# Editing a minibinder against the Spo0A C-terminal domain

The target is a Lachnospiraceae protein containing the C-terminal domain of sporulation initiation factor Spo0A.

Target sequence: MLQLQEKIKYILYQLGVNSTYLGYYYLTLAIAIAIEEEENLLYISKNIYPRIAEQYHTSISCVERNIRTAADVMFRHGSPQLLAEIFIDGKNRPKNSRLISCLALYVKKQLSE

Starting binder, the first baseline: NNLTLEEVEALIDIYERKTVEKNMEAIALLEQVFYYEREGDKEKASEYYERMKVVQAESMEVMEIFDRLLDLEDELLQ

This is the structural model for those sequences.
């Protein structure tokens, strides 16, 4: 888990999302959960967000908004090449669930290499 | 209603900075909540938790404006 989270944080940093954003912490945990428990991707607001909200003493709406803001930041400042590699359609910011699933798949790929 | 693309982009930069400032403030307060929880000081942990909730509410408002400005930028670029 800790090695996985450090890899996720490194990728988020490469995408322009650093530790000054709450979404950095929320996305790190969301992506780690998505990798470990693949079934949760279908019901992200029911299965992932409540766990993040509890761990970080916040609400589901705050988790959702901060992840959305992190996505805005990465699509505004991230490398177009890296965004296209992760999201295929690198021009349009995905909804949070697709953002998390694409990042989870990318991280899994990086770990197997 | 009559903002230029240049004015919208300037506001985006301002609100992105405001978002970072509020998030950093919330993170600092959250660290205090974790610290006092580990120390077993429930009163101090609750005090910092309540302060953090106020800052998170302010951050939500700032992020909403940031998001609307990004939408407006997209409209003007069409």
């Amino acid at each position: 888990m800790l090695q996985l989270q450090e890899k996720i944080k490194y990728i988020l940093y490469q995408l322009g999302v650093n530790s000054t954003y709450l979404g950095y912490y929320y996305l790190t945990l969301a992506i780690a959960i998505a990798i470990e428990e693949e079934e949760n991707l279908l019901y992200i607001s029911k299965n992932i967000y409540p766990r993040i909200a509890e761990q970080y003493h916040t609400s589901i709406s705050c988790v959702e908004r901060n992840i959305r803001t992190a996505a805005d930041v990465m699509f505004r400042h991230g490398s177009p090449q890296l965004l296209a590699e992760i999201f295929i359609d690198g021009k349009n910011r995905p909804k949070n669930s697709r953002l998390i699933s694409c990042l989870a798949l990318y991280v899994k790929k990086q770990l197997s290499e | 209603n009559n903002l230029t693309l240049e004015e919208v982009e300037a506001l985006i930069d301002i609100y992105e900075r405001k978002t970072v400032e509020k998030n950093m403030e919330a993170i600092a307060l959250l660290e205090q909540v974790f610290y006092y929880e580990r120390e077993g000081d429930k009163e101090k942990a609750s005090e910092y938790y309540e302060r953090m909730k106020v800052v998170q509410a302010e951050s939500m408002e700032v992020m909403e404006i940031f998001d609307r400005l990004l939408d407006l930028e997209d409209e003007l670029l069409q």

Every structure and binding outcome here is a computational prediction, not a measurement.

## Design 1: M63->G

Is M63->G likely to make the binder stickier toward the target?

Prediction: No, likely far less sticky. M63, on the binder's second helix, lies against target R65, N66 and T69. With glycine, no reliable complex emerges, probably because glycine removes that packing and also tends to destabilize helices.

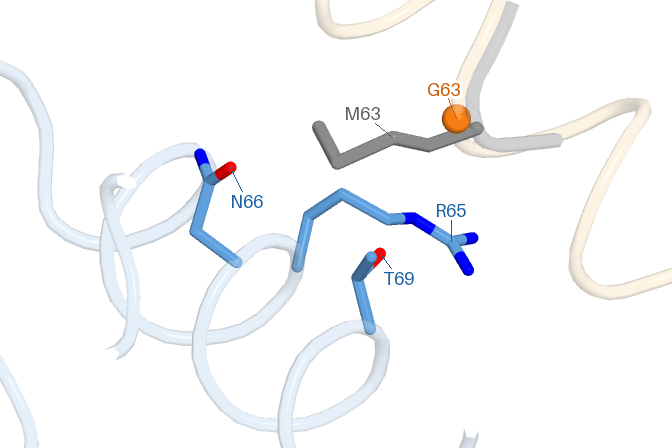
M63->G beside target R65, N66 and T69, with the old side chain gray, the new orange and target residues blue. Throughout, dashed lines are the polar contacts of just the one model drawn; a bond that most other predictions lack is treated as absent in the text.

## Design 2: E16->D

Does E16->D render the binder less effective at binding?

Prediction: Yes, much less effective. E16, on the binder's first helix, rests against target H77 and hydrogen-bonds to it. Aspartate bonds to target Y21 instead. The charge is unchanged, so reaching H77 seems to require glutamate's extra carbon.

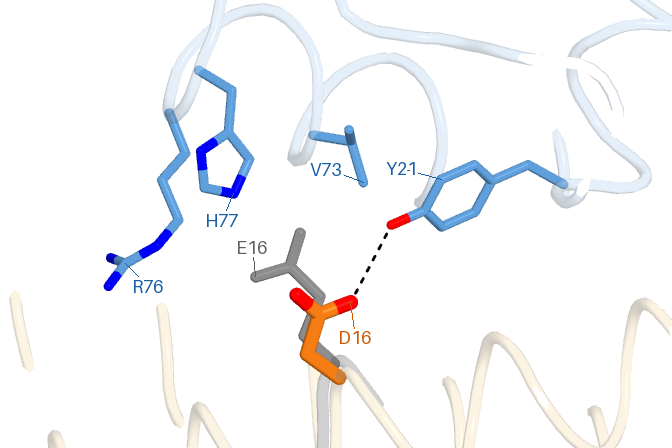
E16->D with target Y21, V73, R76 and H77.

## Design 3: I12->H, M52->E, E64->M

Is binding better after I12->H, M52->E and E64->M, or not?

Prediction: Not. It's far worse. In the baseline, binder I12 leans on target R76, binder M52 meets target H57, and binder E64 forms a salt bridge with target R65. Two hydrophobic residues turn polar and a charge disappears, but the resulting placement is too uncertain to say which matters.

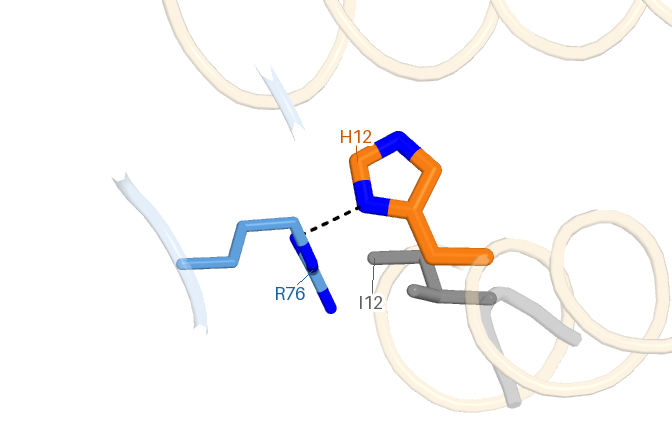
I12->H beside target R76.

## Design 4: I12->T, Y49->L, M60->R

Are I12->T, Y49->L and M60->R likely to make the binder stickier?

Prediction: No, likely about unchanged, so the baseline stays. Binder T12 and L49 keep their contacts with target R76 and H57, respectively. Binder R60 gives up target S61 and C62 but still lies along target R65, despite their like charges. A new hydrogen bond from binder Q56 to target Y26 may compensate.

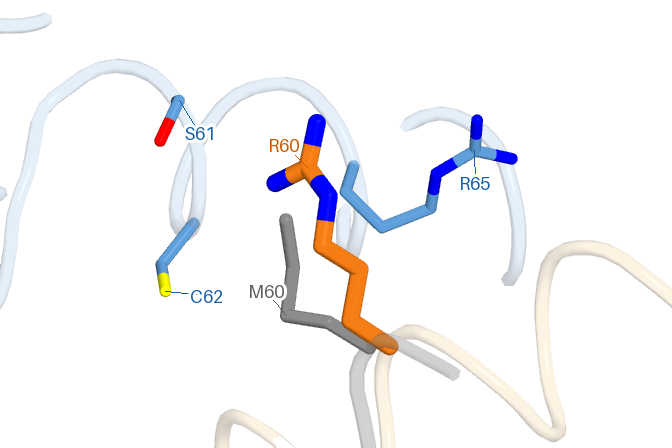
M60->R with target S61, C62 and R65.

## Design 5: E16->T, I27->M, L70->N

Do E16->T, I27->M and L70->N render the binder less effective?

Prediction: Yes, far less effective, with no dependable binding arrangement. Binder I27 ordinarily covers target T20, L22 and Y25, while binder L70 lies against target D72 and R76. Threonine at binder position 16 is probably too short for target H77, as aspartate appears to be, though any of the edits could contribute.

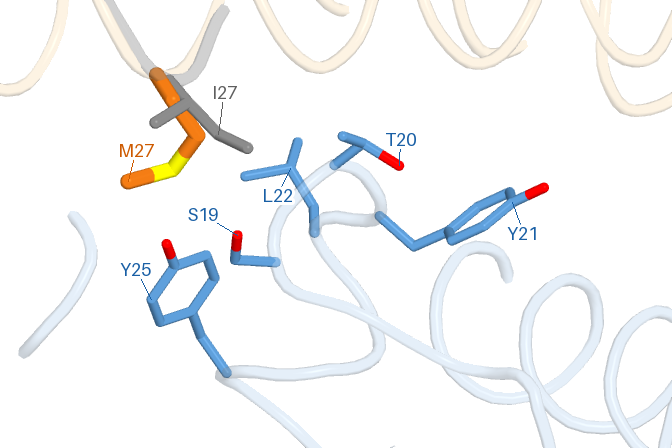
I27->M with target S19, T20, Y21, L22 and Y25.

## Design 6: E16->Y

Is binding better after E16->Y, or not?

Prediction: Not. It's much worse, and the binder's position becomes uncertain. Tyrosine is long and can hydrogen-bond, but it is bulky and uncharged. The contact with target H77 appears to need glutamate's combination of reach, flexibility and a carboxylate.

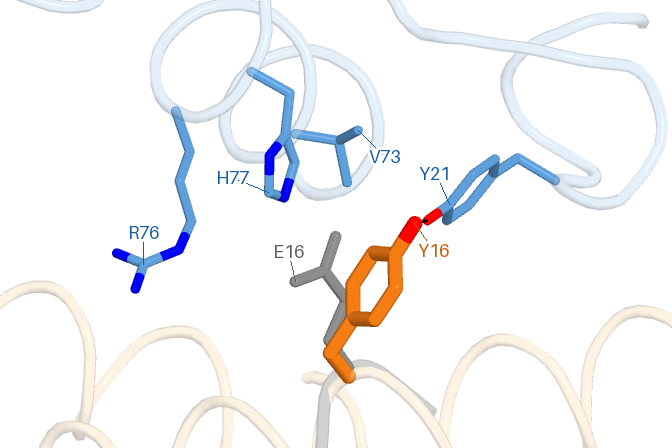
E16->Y with target Y21, V73, R76 and H77.

## Design 7: M60->L

Is M60->L likely to make the binder stickier?

Prediction: No, likely far less sticky. Leucine keeps methionine's contacts with target C62 and R65 and loses only target S61, which hardly explains such a drop. Since arginine is tolerated here in design 4, the site may prefer a long, flexible chain to a short, branched one.

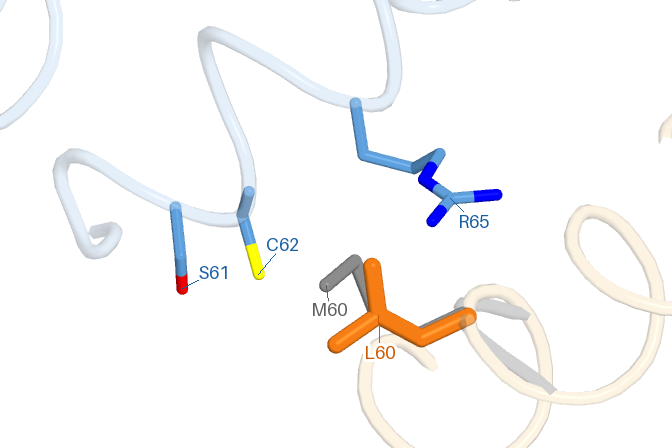
M60->L with target S61, C62 and R65.

## Design 8: Q56->V

Does Q56->V render the binder less effective?

Prediction: No; about equally effective, and the edit is not kept. Binder Q56, on the second helix, hydrogen-bonds to target T58. Valine cannot, but it nestles against target C62, apparently an even trade.

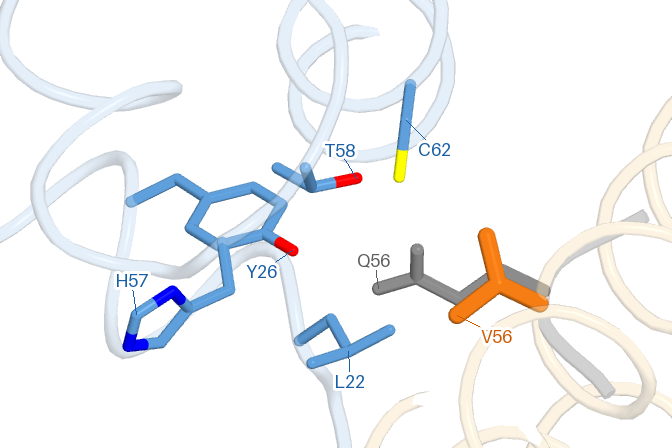
Q56->V with target L22, Y26, H57, T58 and C62.

## Design 9: N23->E, M24->S, F66->H

Is binding better after N23->E, M24->S and F66->H, or not?

Prediction: Not. It's far worse. Binder E23 keeps the hydrogen bond to the backbone of target L22 but loses target Y21. Binder S24 only grazes target T20, and binder H66 leaves target T69 to brush target D72. Contacts with target Y25 and S61 also vanish. Thinner packing overall is a plausible cause.

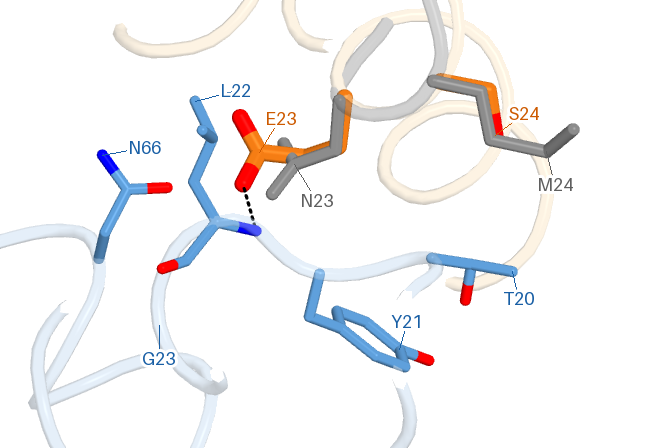
N23->E and M24->S with target T20, Y21, L22, G23 and N66.

## Design 10: M52->Q, M63->F, F66->W

Are M52->Q, M63->F and F66->W likely to make the binder stickier?

Prediction: No, likely much less sticky, and the complex cannot be modelled reliably. Binder M63 and F66 both rest on target T69, so enlarging them together may crowd that helix. Glutamine also puts a more polar group beside target H57. These effects cannot be separated.

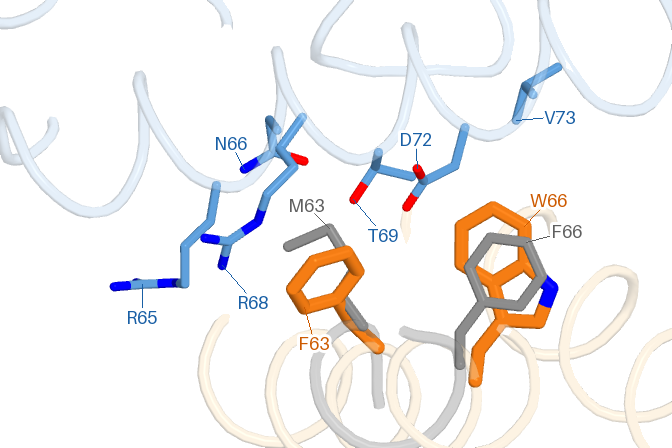
M63->F and F66->W with target R65, N66, R68, T69, D72 and V73.

## Design 11: E37->Q, M63->F, E73->D

Do E37->Q, M63->F and E73->D render the binder less effective?

Prediction: Yes, far less effective, again without a trustworthy placement. The edits neutralize binder E37, which hydrogen-bonds to target H57, and shorten binder E73, which pairs with target R76. M63->F recurs from design 10, casting suspicion on a rigid ring there without isolating it.

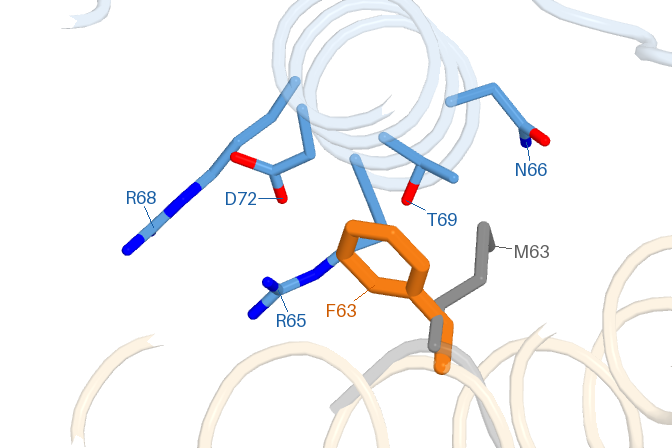
M63->F, overlaid on the baseline's pose, with target R65, N66, R68, T69 and D72.

## Design 12: I27->K

Is binding better after I27->K, or not?

Prediction: Not. It's much worse. Lysine contacts and hydrogen-bonds to target Y25 but abandons target T20 and L22. Although binder V20 picks up target T20, a charged group seems a poor substitute for hydrophobic cover over target L22.

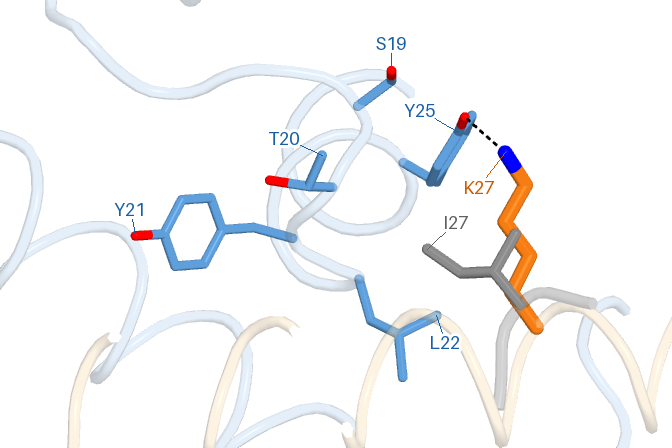
I27->K with target S19, T20, Y21, L22 and Y25.

## Design 13: E6->A, N23->S, I27->M

Are E6->A, N23->S and I27->M likely to make the binder stickier?

Prediction: No, likely about the same, so the baseline stands. Binder position 6 has no lasting target contact either way. Binder S23 stays against target Y21 and L22, though without the backbone hydrogen bond. Binder M27 loses target T20 but, unlike lysine, covers both target L22 and Y25, which may explain the tolerance.

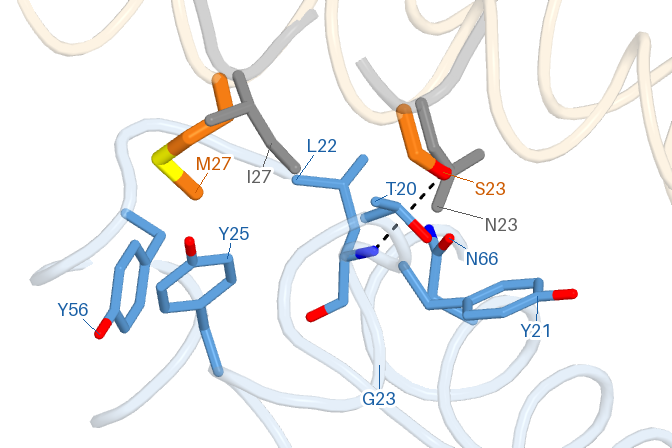
N23->S and I27->M with target T20, Y21, L22, G23, Y25, Y56 and N66.

## Design 14: V20->L, M24->S, E37->N

Do V20->L, M24->S and E37->N render the binder less effective?

Prediction: Yes, much less effective. Binder L20 still meets target Y21, but binder S24 scarcely reaches target T20, and binder N37 loses the hydrogen bond to target H57. The two shortened side chains are the likelier culprits.

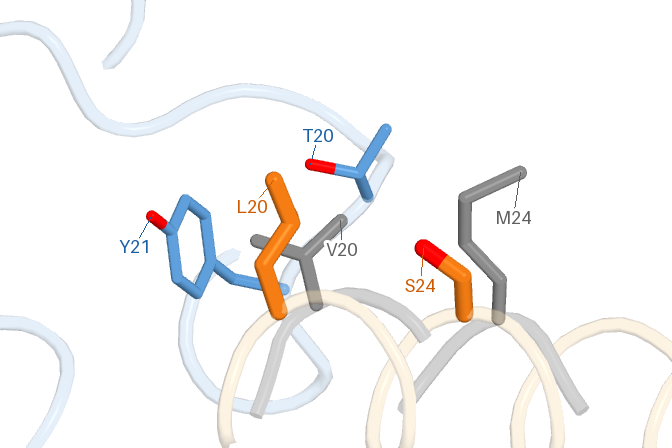
V20->L and M24->S with target T20 and Y21.

## Design 15: I27->M, V33->N, Y49->A

Is binding better after I27->M, V33->N and Y49->A, or not?

Prediction: Not. It's far worse. Binder M27 makes the same contacts as in design 13. Binder N33 gains a hydrogen bond to target H57, which valine only skims, while binder A49 loses touch with that histidine. Hydrophobic enclosure of H57 may matter more than an added polar bond.

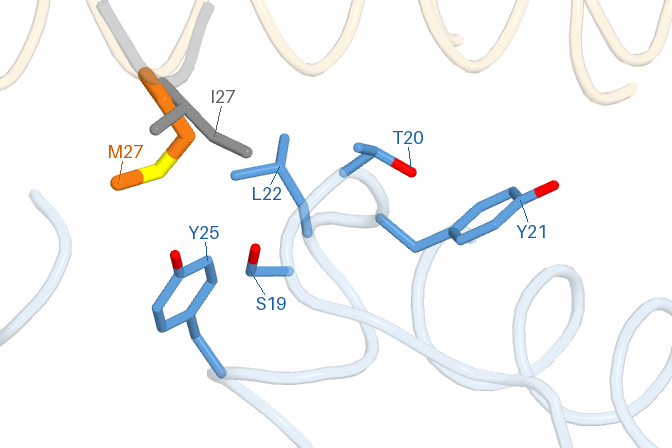
I27->M with target S19, T20, Y21, L22 and Y25.

## Design 16: T19->I

Is T19->I likely to make the binder stickier?

Prediction: Yes, likely stickier, and this becomes the baseline. Binder T19, on the first helix, hardly reaches target Y21 and T69. Isoleucine replaces its hydroxyl with a larger hydrophobic group and settles against both. Filling that gap apparently outweighs the contacts that binder I27, M60 and F66 lose with target T20, S61 and T69, respectively.

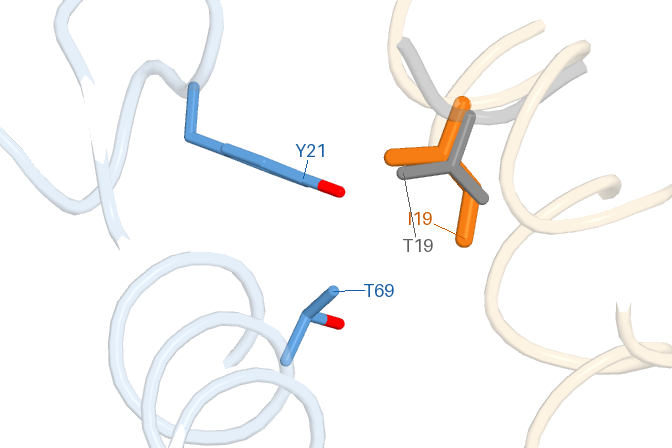
T19->I with target Y21 and T69.

## Design 17: E64->D

Does E64->D render the binder less effective?

Prediction: No; about equally effective, and the edit is not carried forward. In the current baseline, binder E64 makes only glancing contact with target R65. Aspartate forms a salt bridge with it, but such pairs can add little when water competes for both charges.

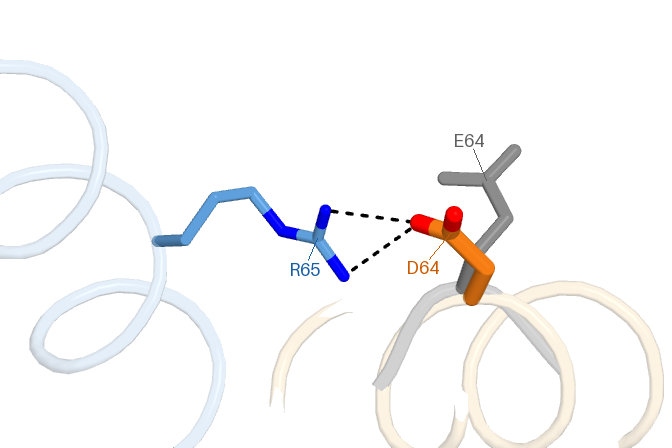
E64->D beside target R65.

## Design 18: I12->W, E37->N, Q56->I

Is binding better after I12->W, E37->N and Q56->I, or not?

Prediction: Not. It's much worse. Binder W12 still lies on target R76, and binder I56 trades target T58 for C62, as valine does. Binder N37 again loses the bond to target H57, making it a suspect, though it is never tested alone. New contacts from binder E16 to target Y21 and binder M60 to target S61 evidently do not compensate.

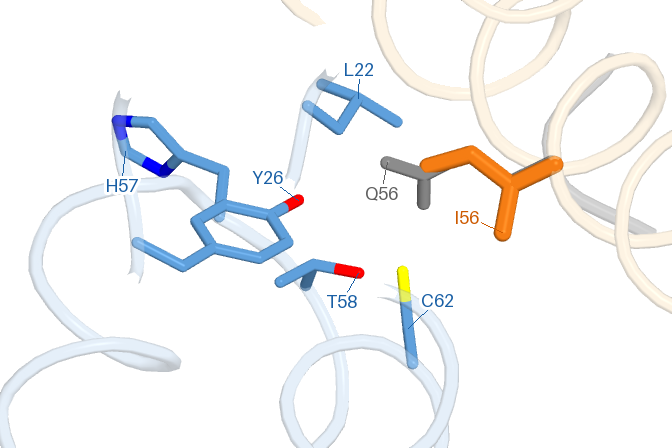
Q56->I with target L22, Y26, H57, T58 and C62.

## Design 19: N23->S, I27->M, D67->E

Are N23->S, I27->M and D67->E likely to make the binder stickier?

Prediction: Yes, likely stickier, and all three join the baseline. Binder S23 and M27 preserve the contacts around target Y21, L22 and Y25, including the backbone hydrogen bond, and binder F66 regains target T69. Binder D67 pairs with target R68, whereas the longer glutamate also bridges to target R65 and R93, despite remaining near the acidic target D72. That reach is a plausible source of the gain, but no design isolates it.

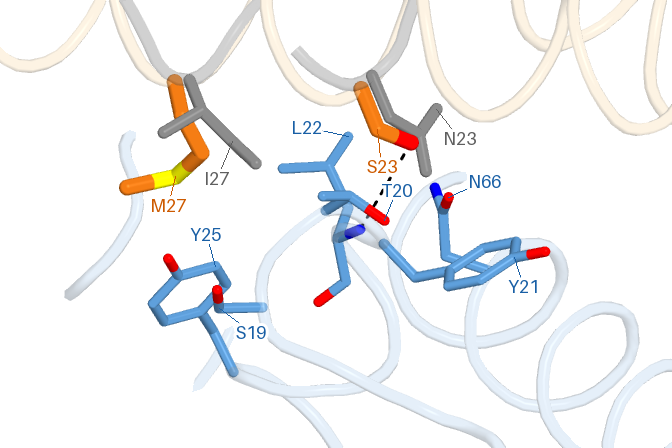
N23->S and I27->M with target S19, T20, Y21, L22, Y25 and N66.

## The final binder

Design 19 is the best overall, carrying T19->I, N23->S, I27->M and D67->E. It is predicted to bind far better than the starting binder, with a confidently modelled interface.

Final sequence: NNLTLEEVEALIDIYERKIVEKSMEAMALLEQVFYYEREGDKEKASEYYERMKVVQAESMEVMEIFERLLDLEDELLQ

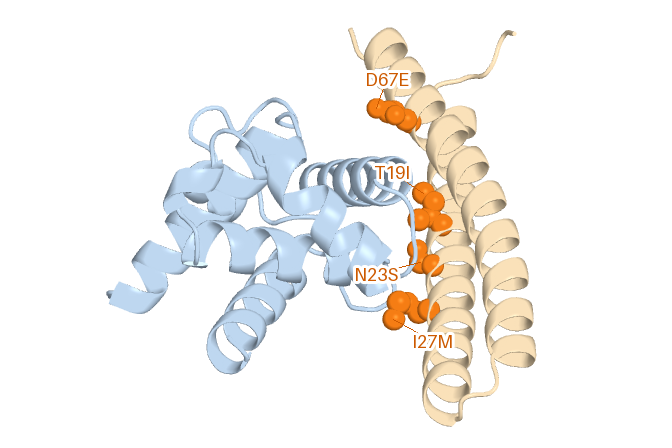
The final complex, with the target pale blue, the binder pale orange and side chains that differ from the start as orange spheres.

## What this target wants

The predictions favor hydrophobic cover over target T20, Y21, L22, Y25 and T69. On the binder, that means isoleucine at 19, isoleucine or methionine at 27, and probably the retained V20, M24 and F66, with serine or asparagine at 23. They also favor flexible methionines at binder 60 and 63, along the target helix bearing R65.

Among polar contacts, they favor glutamate at binder 16 for target H77. Evidence from combined edits supports glutamate at binder 67 for target R65, R68 and R93, and at binder 37 for target H57, with sizeable hydrophobic neighbors at binder 49 and 52. Binder I12, L70 and E73 flank target R76 in the final model, while binder 56 and 64 tolerate some change.

The predictions argue against aspartate or tyrosine at binder 16, lysine at 27, leucine at 60 and glycine at 63. Less certainly, they discourage a ring at 63 and short side chains at 24, 37 and 49. A new hydrogen bond or salt bridge is not enough to expect tighter binding, especially when it costs hydrophobic packing.